Researcher: The target is the HTH-type transcriptional regulator and antitoxin HipB from Rhodobacterales: MMSKQETIRSAKEIGAVIRKRRKALGITQKMLALQTGISVPTIIAVERGNEKSGIGVALALCEGLGIELTAGF

The starting nanobody is: EVQLVESGGGLVQPGGSLTLSCAASGFTISSSMMAWYRQAPGKKRELVAGILSSGLTGYMDSVKGRFTISRDNAKNSVYLQMNSLRAEDTAVYYCARDLDADDGESEYFISWGQGTLVTVSS

The two are predicted to dock like this:
């Protein structure tokens, strides 16, 4: 079966994807923090789309949640 | 009434081991995240290890590979096996029922035990 992909154009959109995936896996923000080493306040900020959190943190959260990012051009 | 009773603390040499136990009553431990927190003198209470209702576990970096959280649903109890103990592990350890509202909502969703003291000293 083919899975659908979501287009990400902003920090708000990648934050929403991260939150949606985390909740689908039944993982709390505290458990994600324990598994990734990223603090709970930072996870909250990324999920809310705070651009100051940096792309490296967002990518680390994606890796921890099994989110595969691809680029189209 | 929710009650959490920790036991198993004590004085231990560096490199030693202890098993902490937490007997829960008033709720079923598999229905929520259960966690161990610790508070060293003069420091904030910090999350050490957690176990989700699903059974998924997680650990703070400084204890990974040394500590193991587990639960026994039949005994309604949570455990923390602590190996290779270090002086920095000295703290009061608290068992917690952590309902963990997303987005940093109020801590009153956390029920605490009375704590058990672990002292690691040569």
């Amino acid at each position: 079966m083919m899975s659908k992909q979501e287009t990400i154009r902003s920090a708000k959109e990648i934050g929403a994807v991260i939150r949606k995936r985390r909740k689908a896996l039944g993982i709390t923000q505290k458990m994600l923090a324990l598994q990734t080493g990223i603090s709970v306040p930072t996870i909250i900020a990324v999920e809310r789309g705070n651009e100051k959190s940096g792309i490296g943190v967002a990518l680390a959260l994606c890796e921890g949640l099994g989110i595969e990012l691809t680029a189209g051009f | 009434e929710v009650q959490l009773v920790e036991s198993g603390g004590g004085l231990v040499q560096p490199g030693g081991s202890l098993t902490l136990s937490c007997a829960a009553s008033g709720f079923t431990i598999s229905s929520s995240m259960m966690a161990w927190y610790r508070q060293a003198p003069g420091k904030k209470r910090e999350l050490v290890a957690g176990i989700l209702s699903s059974g998924l576990t997680g650990y703070m970096d400084s204890v990974k590979g040394r500590f193991t959280i587990s639960r026994d649903n039949a005994k309604n109890s949570v455990y923390l096996q602590m190996n290779s103990l270090r002086a920095e592990d000295t703290a009061v350890y608290y068992c917690a029922r952590d309902l963990d509202a997303d987005d940093g909502e109020s801590e009153y969703f956390i029920s605490w035990g009375q704590g058990t003291l672990v002292t690691v000293s040569s």

Modeller: All structures and outcomes here are computed predictions, untested by experiment.

Researcher: The first step is D98S/D103Y. Binder D98 forms a salt bridge with target K30, while D103 pairs with target R19 and hydrogen-bonds to Q29. Does this hurt binding?

Modeller: Yes, predicted binding falls sharply, and no reliable pose emerges. Removing two carboxylates that face positive charges is the likely cause. The starting design remains our template, the best design so far.

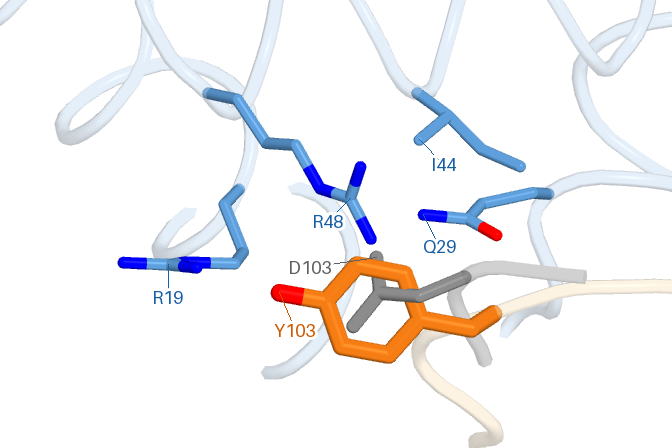
D103Y is shown with the old side chain gray, the new one orange, and target R19, Q29, I44 and R48 blue. The close-ups each come from a single predicted structure, whose polar contacts are dashed; the text counts only contacts that most of the models share.

Researcher: E105Y/F109Y changes two CDR3 residues with no steady hold on the target. Is binding preserved, improved or reduced?

Modeller: Improved, in the prediction, so this becomes the template. Neither tyrosine makes a lasting target contact, which leaves the gain unexplained.

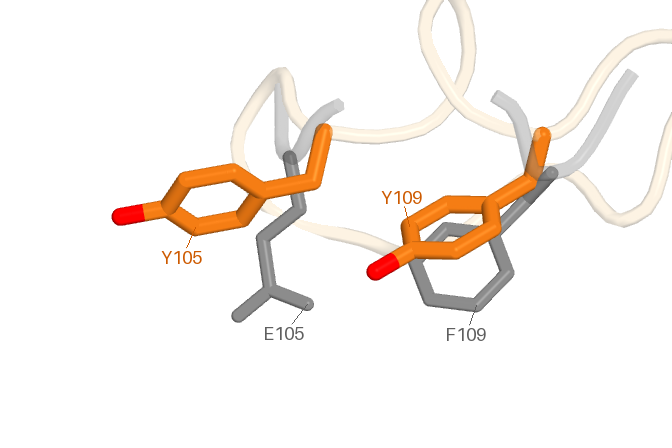
E105Y/F109Y is shown, with no target residue near enough to draw.

Researcher: In this template, binder S106 hydrogen-bonds to target K30, and binder Y108 has no stable target partner. Would S106N/Y108A be expected to raise or lower binding?

Modeller: Lower it, most likely. Neither new residue engages the target, and binder L56, T57 and K64 lose their respective contacts with target I27, Q35 and L34. These CDR3 mutations may disturb how the rest of the nanobody sits.

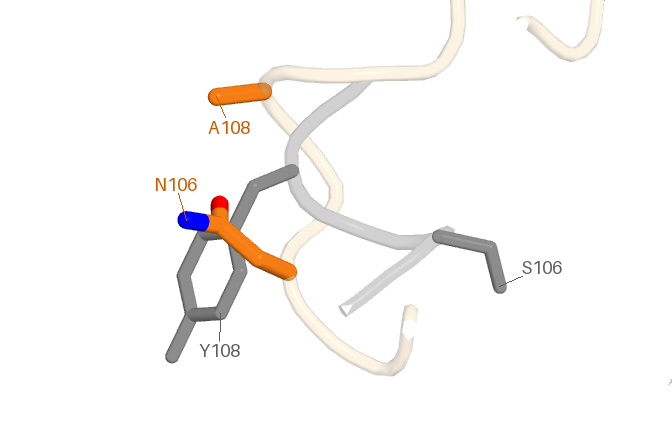
S106N/Y108A is shown with the old binder laid onto the new pose and no target residue in range.

Researcher: In CDR2, G58 grazes target M31 and L34, and Y59 grazes that same leucine. What is the impact of G58Y/Y59L?

Modeller: Predicted binding strength drops steeply, and the nanobody cannot be placed with confidence. There may be no room for a ring where glycine was, though Y59L could also contribute.

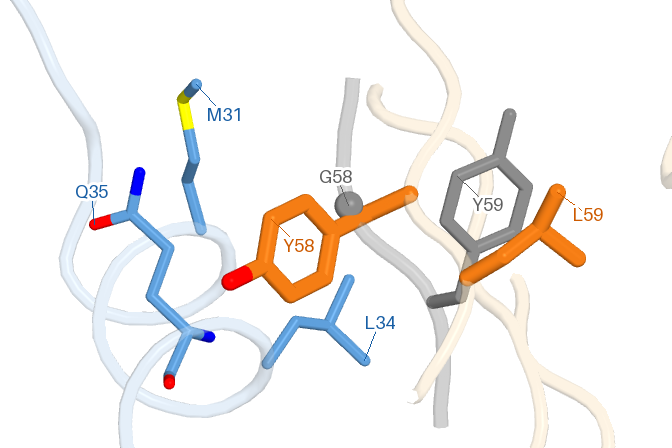
G58Y/Y59L is shown with target M31, L34 and Q35.

Researcher: Y59F/S106G alters the binder's light touch on target L34 and its serine bond to target K30. Does it make the nanobody stick better?

Modeller: No, modelled binding stays roughly where it was, and the template is unchanged. F59 still brushes target L34, while G106 gives up the hydrogen bond. Both hydroxyls appear dispensable, so losing the serine's bond probably does not explain the drop with S106N/Y108A.

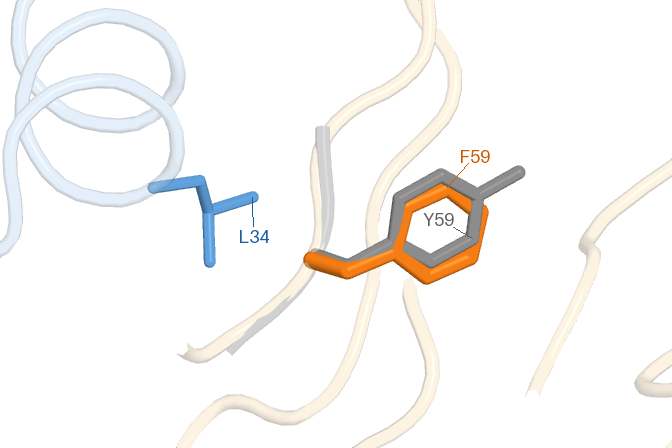
Y59F is shown beside target L34.

Researcher: Binder L56 rests against target I27 and M31, and binder D98 pairs with target K30. Does L56N/D98K hurt binding?

Modeller: Yes, it is predicted to hurt badly, leaving no dependable pose. A lysine would plausibly repel target K30, and polar asparagine is a poor match for a hydrophobic patch. Their separate costs are unknown.

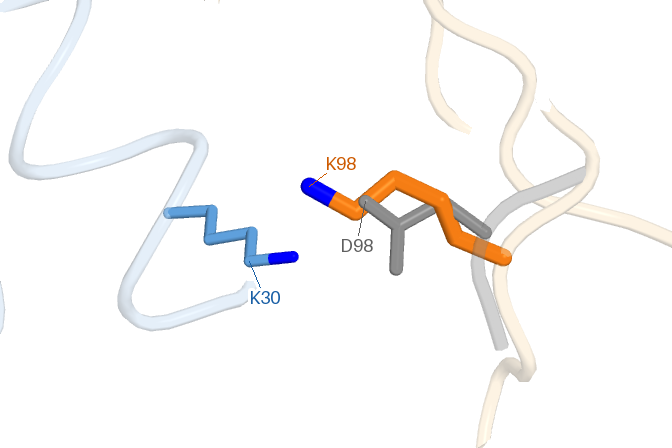
D98K is shown with target K30, the variant laid onto the template's pose.

Researcher: D98E/D103E keeps the binder charges that pair with target K30 and R19. Is binding preserved, improved or reduced?

Modeller: Greatly reduced, according to the prediction, with no trustworthy placement. Glutamate is one methylene longer than aspartate, which suggests that reach matters as well as charge at one or both positions.

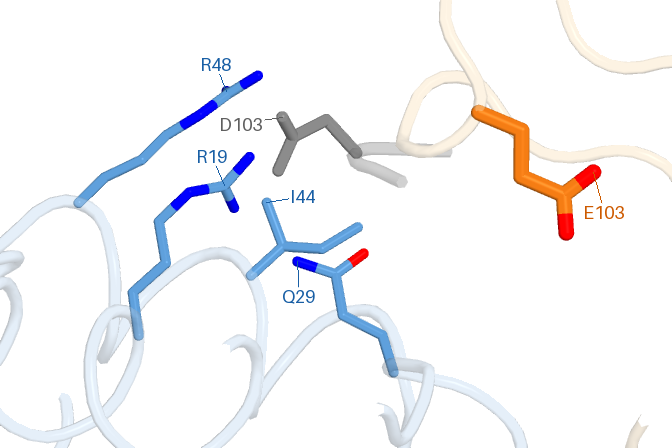
D103E is overlaid on the template's pose with target R19, Q29, I44 and R48.

Researcher: Binder G58 skims target M31 and L34. Binder D100 hydrogen-bonds to target T28 and lies against it and K30. Would G58E/D100E be expected to raise or lower binding?

Modeller: Lower it, most likely by a wide margin. The pose is too uncertain to read contacts from. Crowding at binder position 58 would fit both this and G58Y, but the longer acid at 100 may also fit poorly.

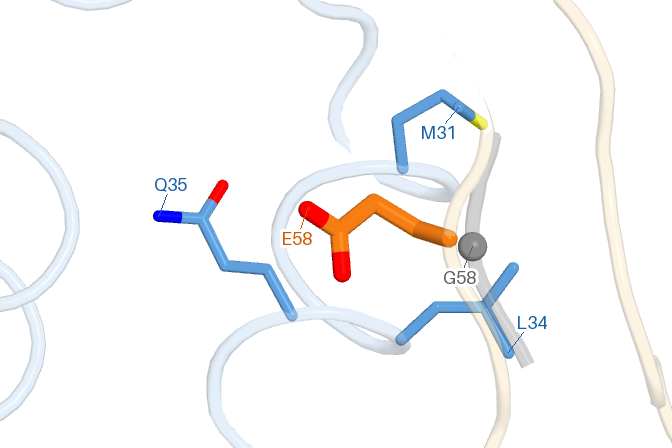
G58E is shown with target M31, L34 and Q35.

Researcher: L99E/D100T replaces that same aspartate beside target T28 and K30, plus a CDR3 leucine with no steady target contact. What is the impact?

Modeller: Computed binding strength increases, and this becomes the template. T100 hydrogen-bonds to target K30 and nestles against it, while E99 finds no regular partner. Binder Y105 now meets target I44, and binder S106 loses its bond to K30. Threonine's hydroxyl and methyl may suit the lysine's charged tip and aliphatic stem, although E99 could share the credit.

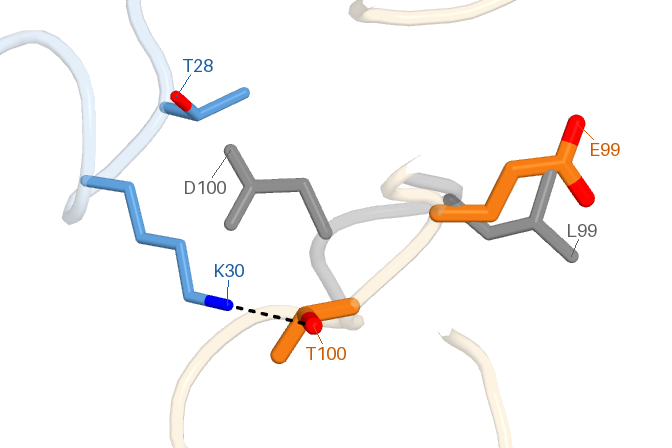
L99E/D100T is shown with target T28 and K30.

Researcher: Binder D102 forms salt bridges with target R19, R22 and K23, and binder L56 covers target I27 and M31. Does L56V/D102R make the nanobody stick better?

Modeller: No, predicted binding is far worse, and no convincing complex forms. Arginine in that basic cluster probably turns attraction into repulsion, and the shorter valine may cover less hydrophobic surface.

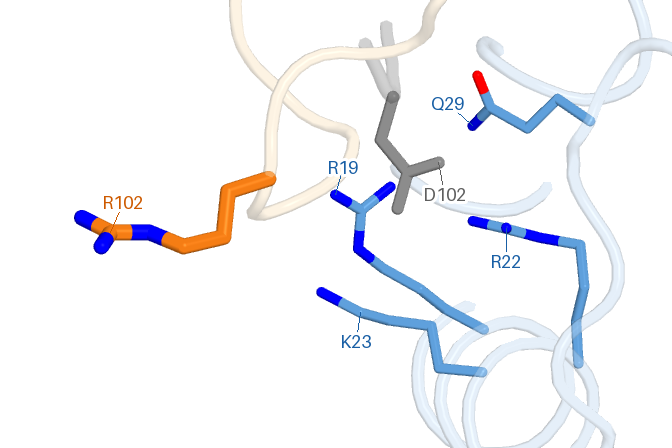
D102R is overlaid on the template's pose with target R19, R22, K23 and Q29.

Researcher: Binder D103 engages target R19 and Q29 but sits near the like charge of E47. Binder Y105 leans on target I44. Does D103G/Y105E hurt binding?

Modeller: Yes, modelled binding weakens. G103 keeps a backbone hydrogen bond to target Q29 but loses the salt bridge, and E105 does not hold target I44. Any relief from repulsion seems to be outweighed by these losses.

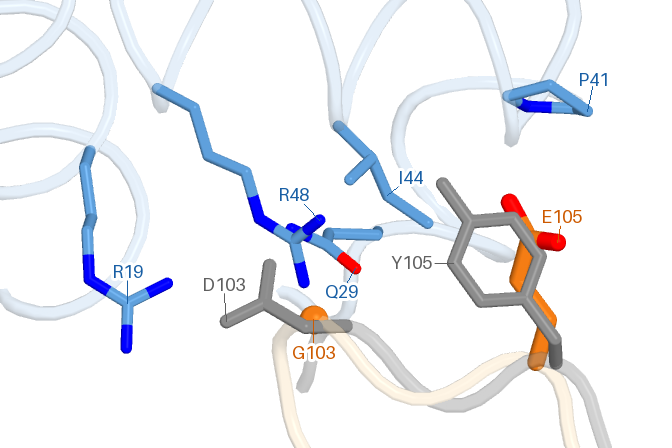
D103G/Y105E is shown with target R19, Q29, P41, I44 and R48.

Researcher: Binder Y59 only brushes target L34, whereas D102 pairs with the target's basic cluster. Is binding preserved, improved or reduced after Y59V/D102W?

Modeller: Predicted binding is severely reduced, without a credible pose. I suspect the bulky, neutral tryptophan, which cannot replace the salt bridges, but the valine's effect is not isolated.

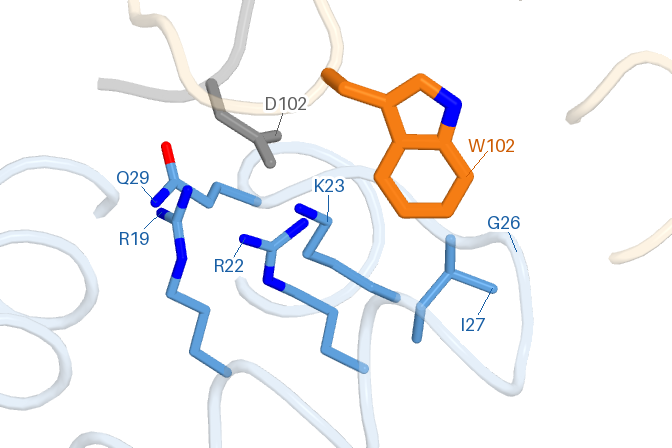
D102W is shown with target R19, R22, K23, G26, I27 and Q29.

Researcher: The backbone of binder T57 hydrogen-bonds to target Q35, and binder D103 links target R19 and Q29. Would T57Q/D103E be expected to raise or lower binding?

Modeller: Lower it, most likely. Q57 keeps the backbone bond and E103 the salt bridge, but the hydrogen bonds from 103 to target Q29 disappear. Binder D102 also slips off Q29, while binder Y105 picks up target V40. The longer acid apparently satisfies the charge at the expense of the fit around the glutamine.

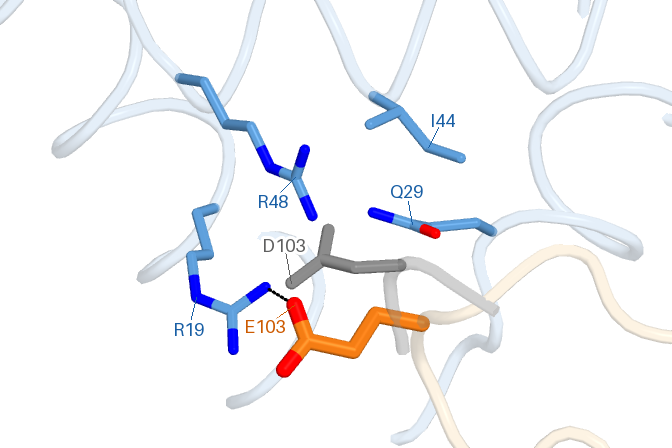
D103E is shown with target R19, Q29, I44 and R48.

Researcher: In CDR3, A101 has no consistent target contact and Y105 rests on target I44. What does A101P/Y105E do to binding strength?

Modeller: It increases in the prediction, making this the template. P101 lightly touches target Q29, and E105 gives up the I44 contact, so the contacts offer little explanation. Proline restricts the backbone and may hold the loop in a useful shape. Since Y105E appears here too, the earlier loss with D103G/Y105E more plausibly comes from the glycine.

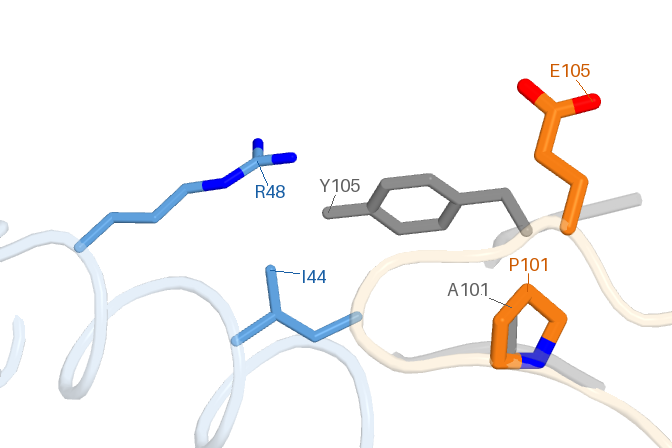
A101P/Y105E is shown with target I44 and R48.

Researcher: Binder D102 pairs with target R19, R22 and K23, while D103 holds target R19 and Q29 and now lies against R48. Does D102S/D103E make the nanobody stick better?

Modeller: No, computed binding is much worse. S102 makes backbone hydrogen bonds with target R22 and Q29, binder G104 adds one to Q29, and E103 retains only the bridge to target R19. The new bonds seem a poor substitute for the charge pairing and fit of the two aspartates.

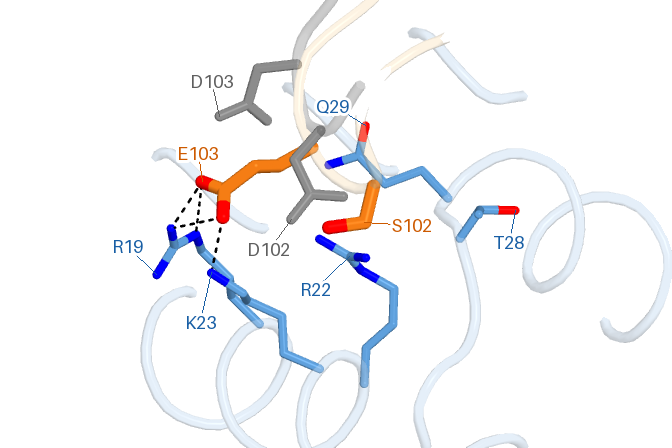
D102S/D103E is shown with target R19, R22, K23, T28 and Q29, the old binder laid onto the new pose.

Researcher: S32 in CDR1 has no steady target partner, and binder T100 sits against target K30 and hydrogen-bonds to it. Does S32Y/T100D hurt binding?

Modeller: Yes, it is predicted to. Y32 stays unengaged, and D100 remains against target K30 but bonds to T28 instead. Binder L47 and D103 lose their contacts with target K30 and R48 respectively, though binder E105 gains target I44. This fits a preference for threonine at 100, but the tyrosine may contribute.

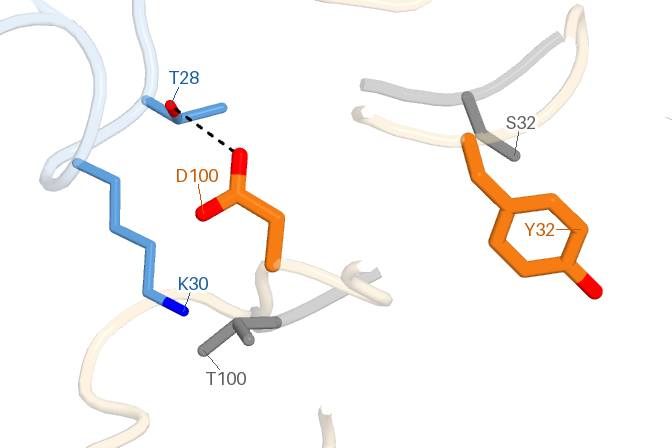
S32Y/T100D is shown with target T28 and K30.

Researcher: T100W/D102Y replaces the binder's threonine at target K30 and its aspartate at target R19, R22 and K23. Is binding preserved, improved or reduced?

Modeller: Heavily reduced, as modelled, with no well-defined pose. Two large aromatics probably crowd this stretch of the loop while removing its charge pairing.

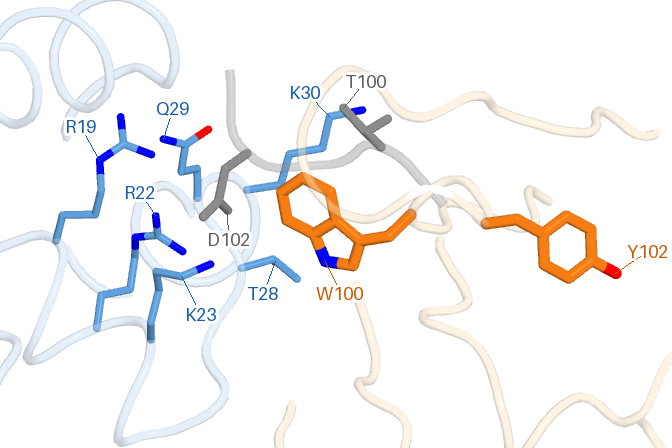
T100W/D102Y is overlaid on the template's pose with target R19, R22, K23, T28, Q29 and K30.

Researcher: I51 in CDR2 just reaches target M31, and binder T100 holds target K30. Would I51F/T100S be expected to raise or lower binding?

Modeller: Lower it, most likely by a lot. S100 keeps the hydrogen bond but not the close packing, F51 has no steady target contact, and the pose shifts. Binder L56 leaves target I27 and M31, and binder T57 loses target Q35. Instead, binder Y59 bonds backbone to backbone with target L34, and binder M60 meets target A33 and L34. The larger ring may displace CDR2, and the missing methyl may loosen the hold on the lysine.

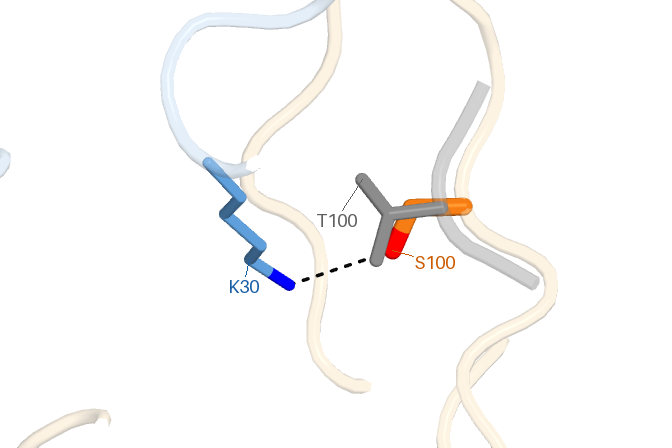
T100S is shown with target K30, the old binder laid onto the new pose.

Researcher: Which design ranks best overall?

Modeller: The template from the A101P/Y105E step, predicted to bind far better than the start. It carries L99E/D100T/A101P/F109Y, with position 105 back at glutamate: EVQLVESGGGLVQPGGSLTLSCAASGFTISSSMMAWYRQAPGKKRELVAGILSSGLTGYMDSVKGRFTISRDNAKNSVYLQMNSLRAEDTAVYYCARDETPDDGESEYYISWGQGTLVTVSS

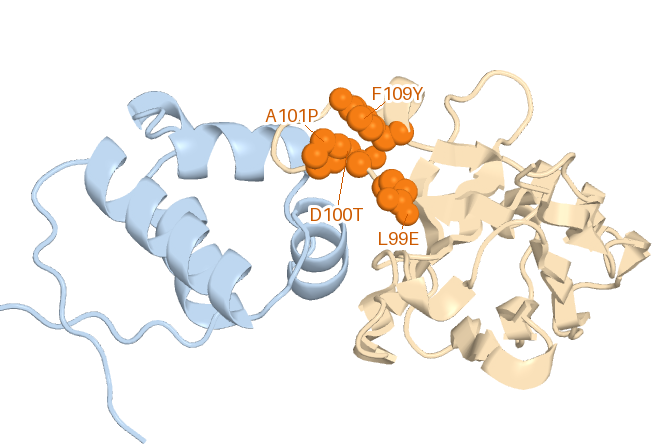
The final complex is shown with the target pale blue, the binder pale orange, and side chains that differ from the start as orange spheres.

Researcher: What does this target want from a binder?

Modeller: The predictions favor short acids in CDR3: D98 at target K30, D102 at target R19, R22 and K23, and D103 at target R19 and Q29. They also favor threonine at 100, which joins binder M33, Y37, L47 and S106 around target K30, and possibly proline at 101.

On the hydrophobic side, the favored design sets binder L47, L52 and L56 against the target's I27, M31 and L34 patch. Binder T57 bonds through its backbone to target Q35, and binder K64 to the backbone of target L34.

Because the mutations come in pairs, individual preferences are inferences. The hydroxyls at binder 59 and 106 look optional. The predictions argue against lengthening, neutralizing or reversing the charge of the three aspartates, and against adding bulk at binder positions 51, 58 or 100.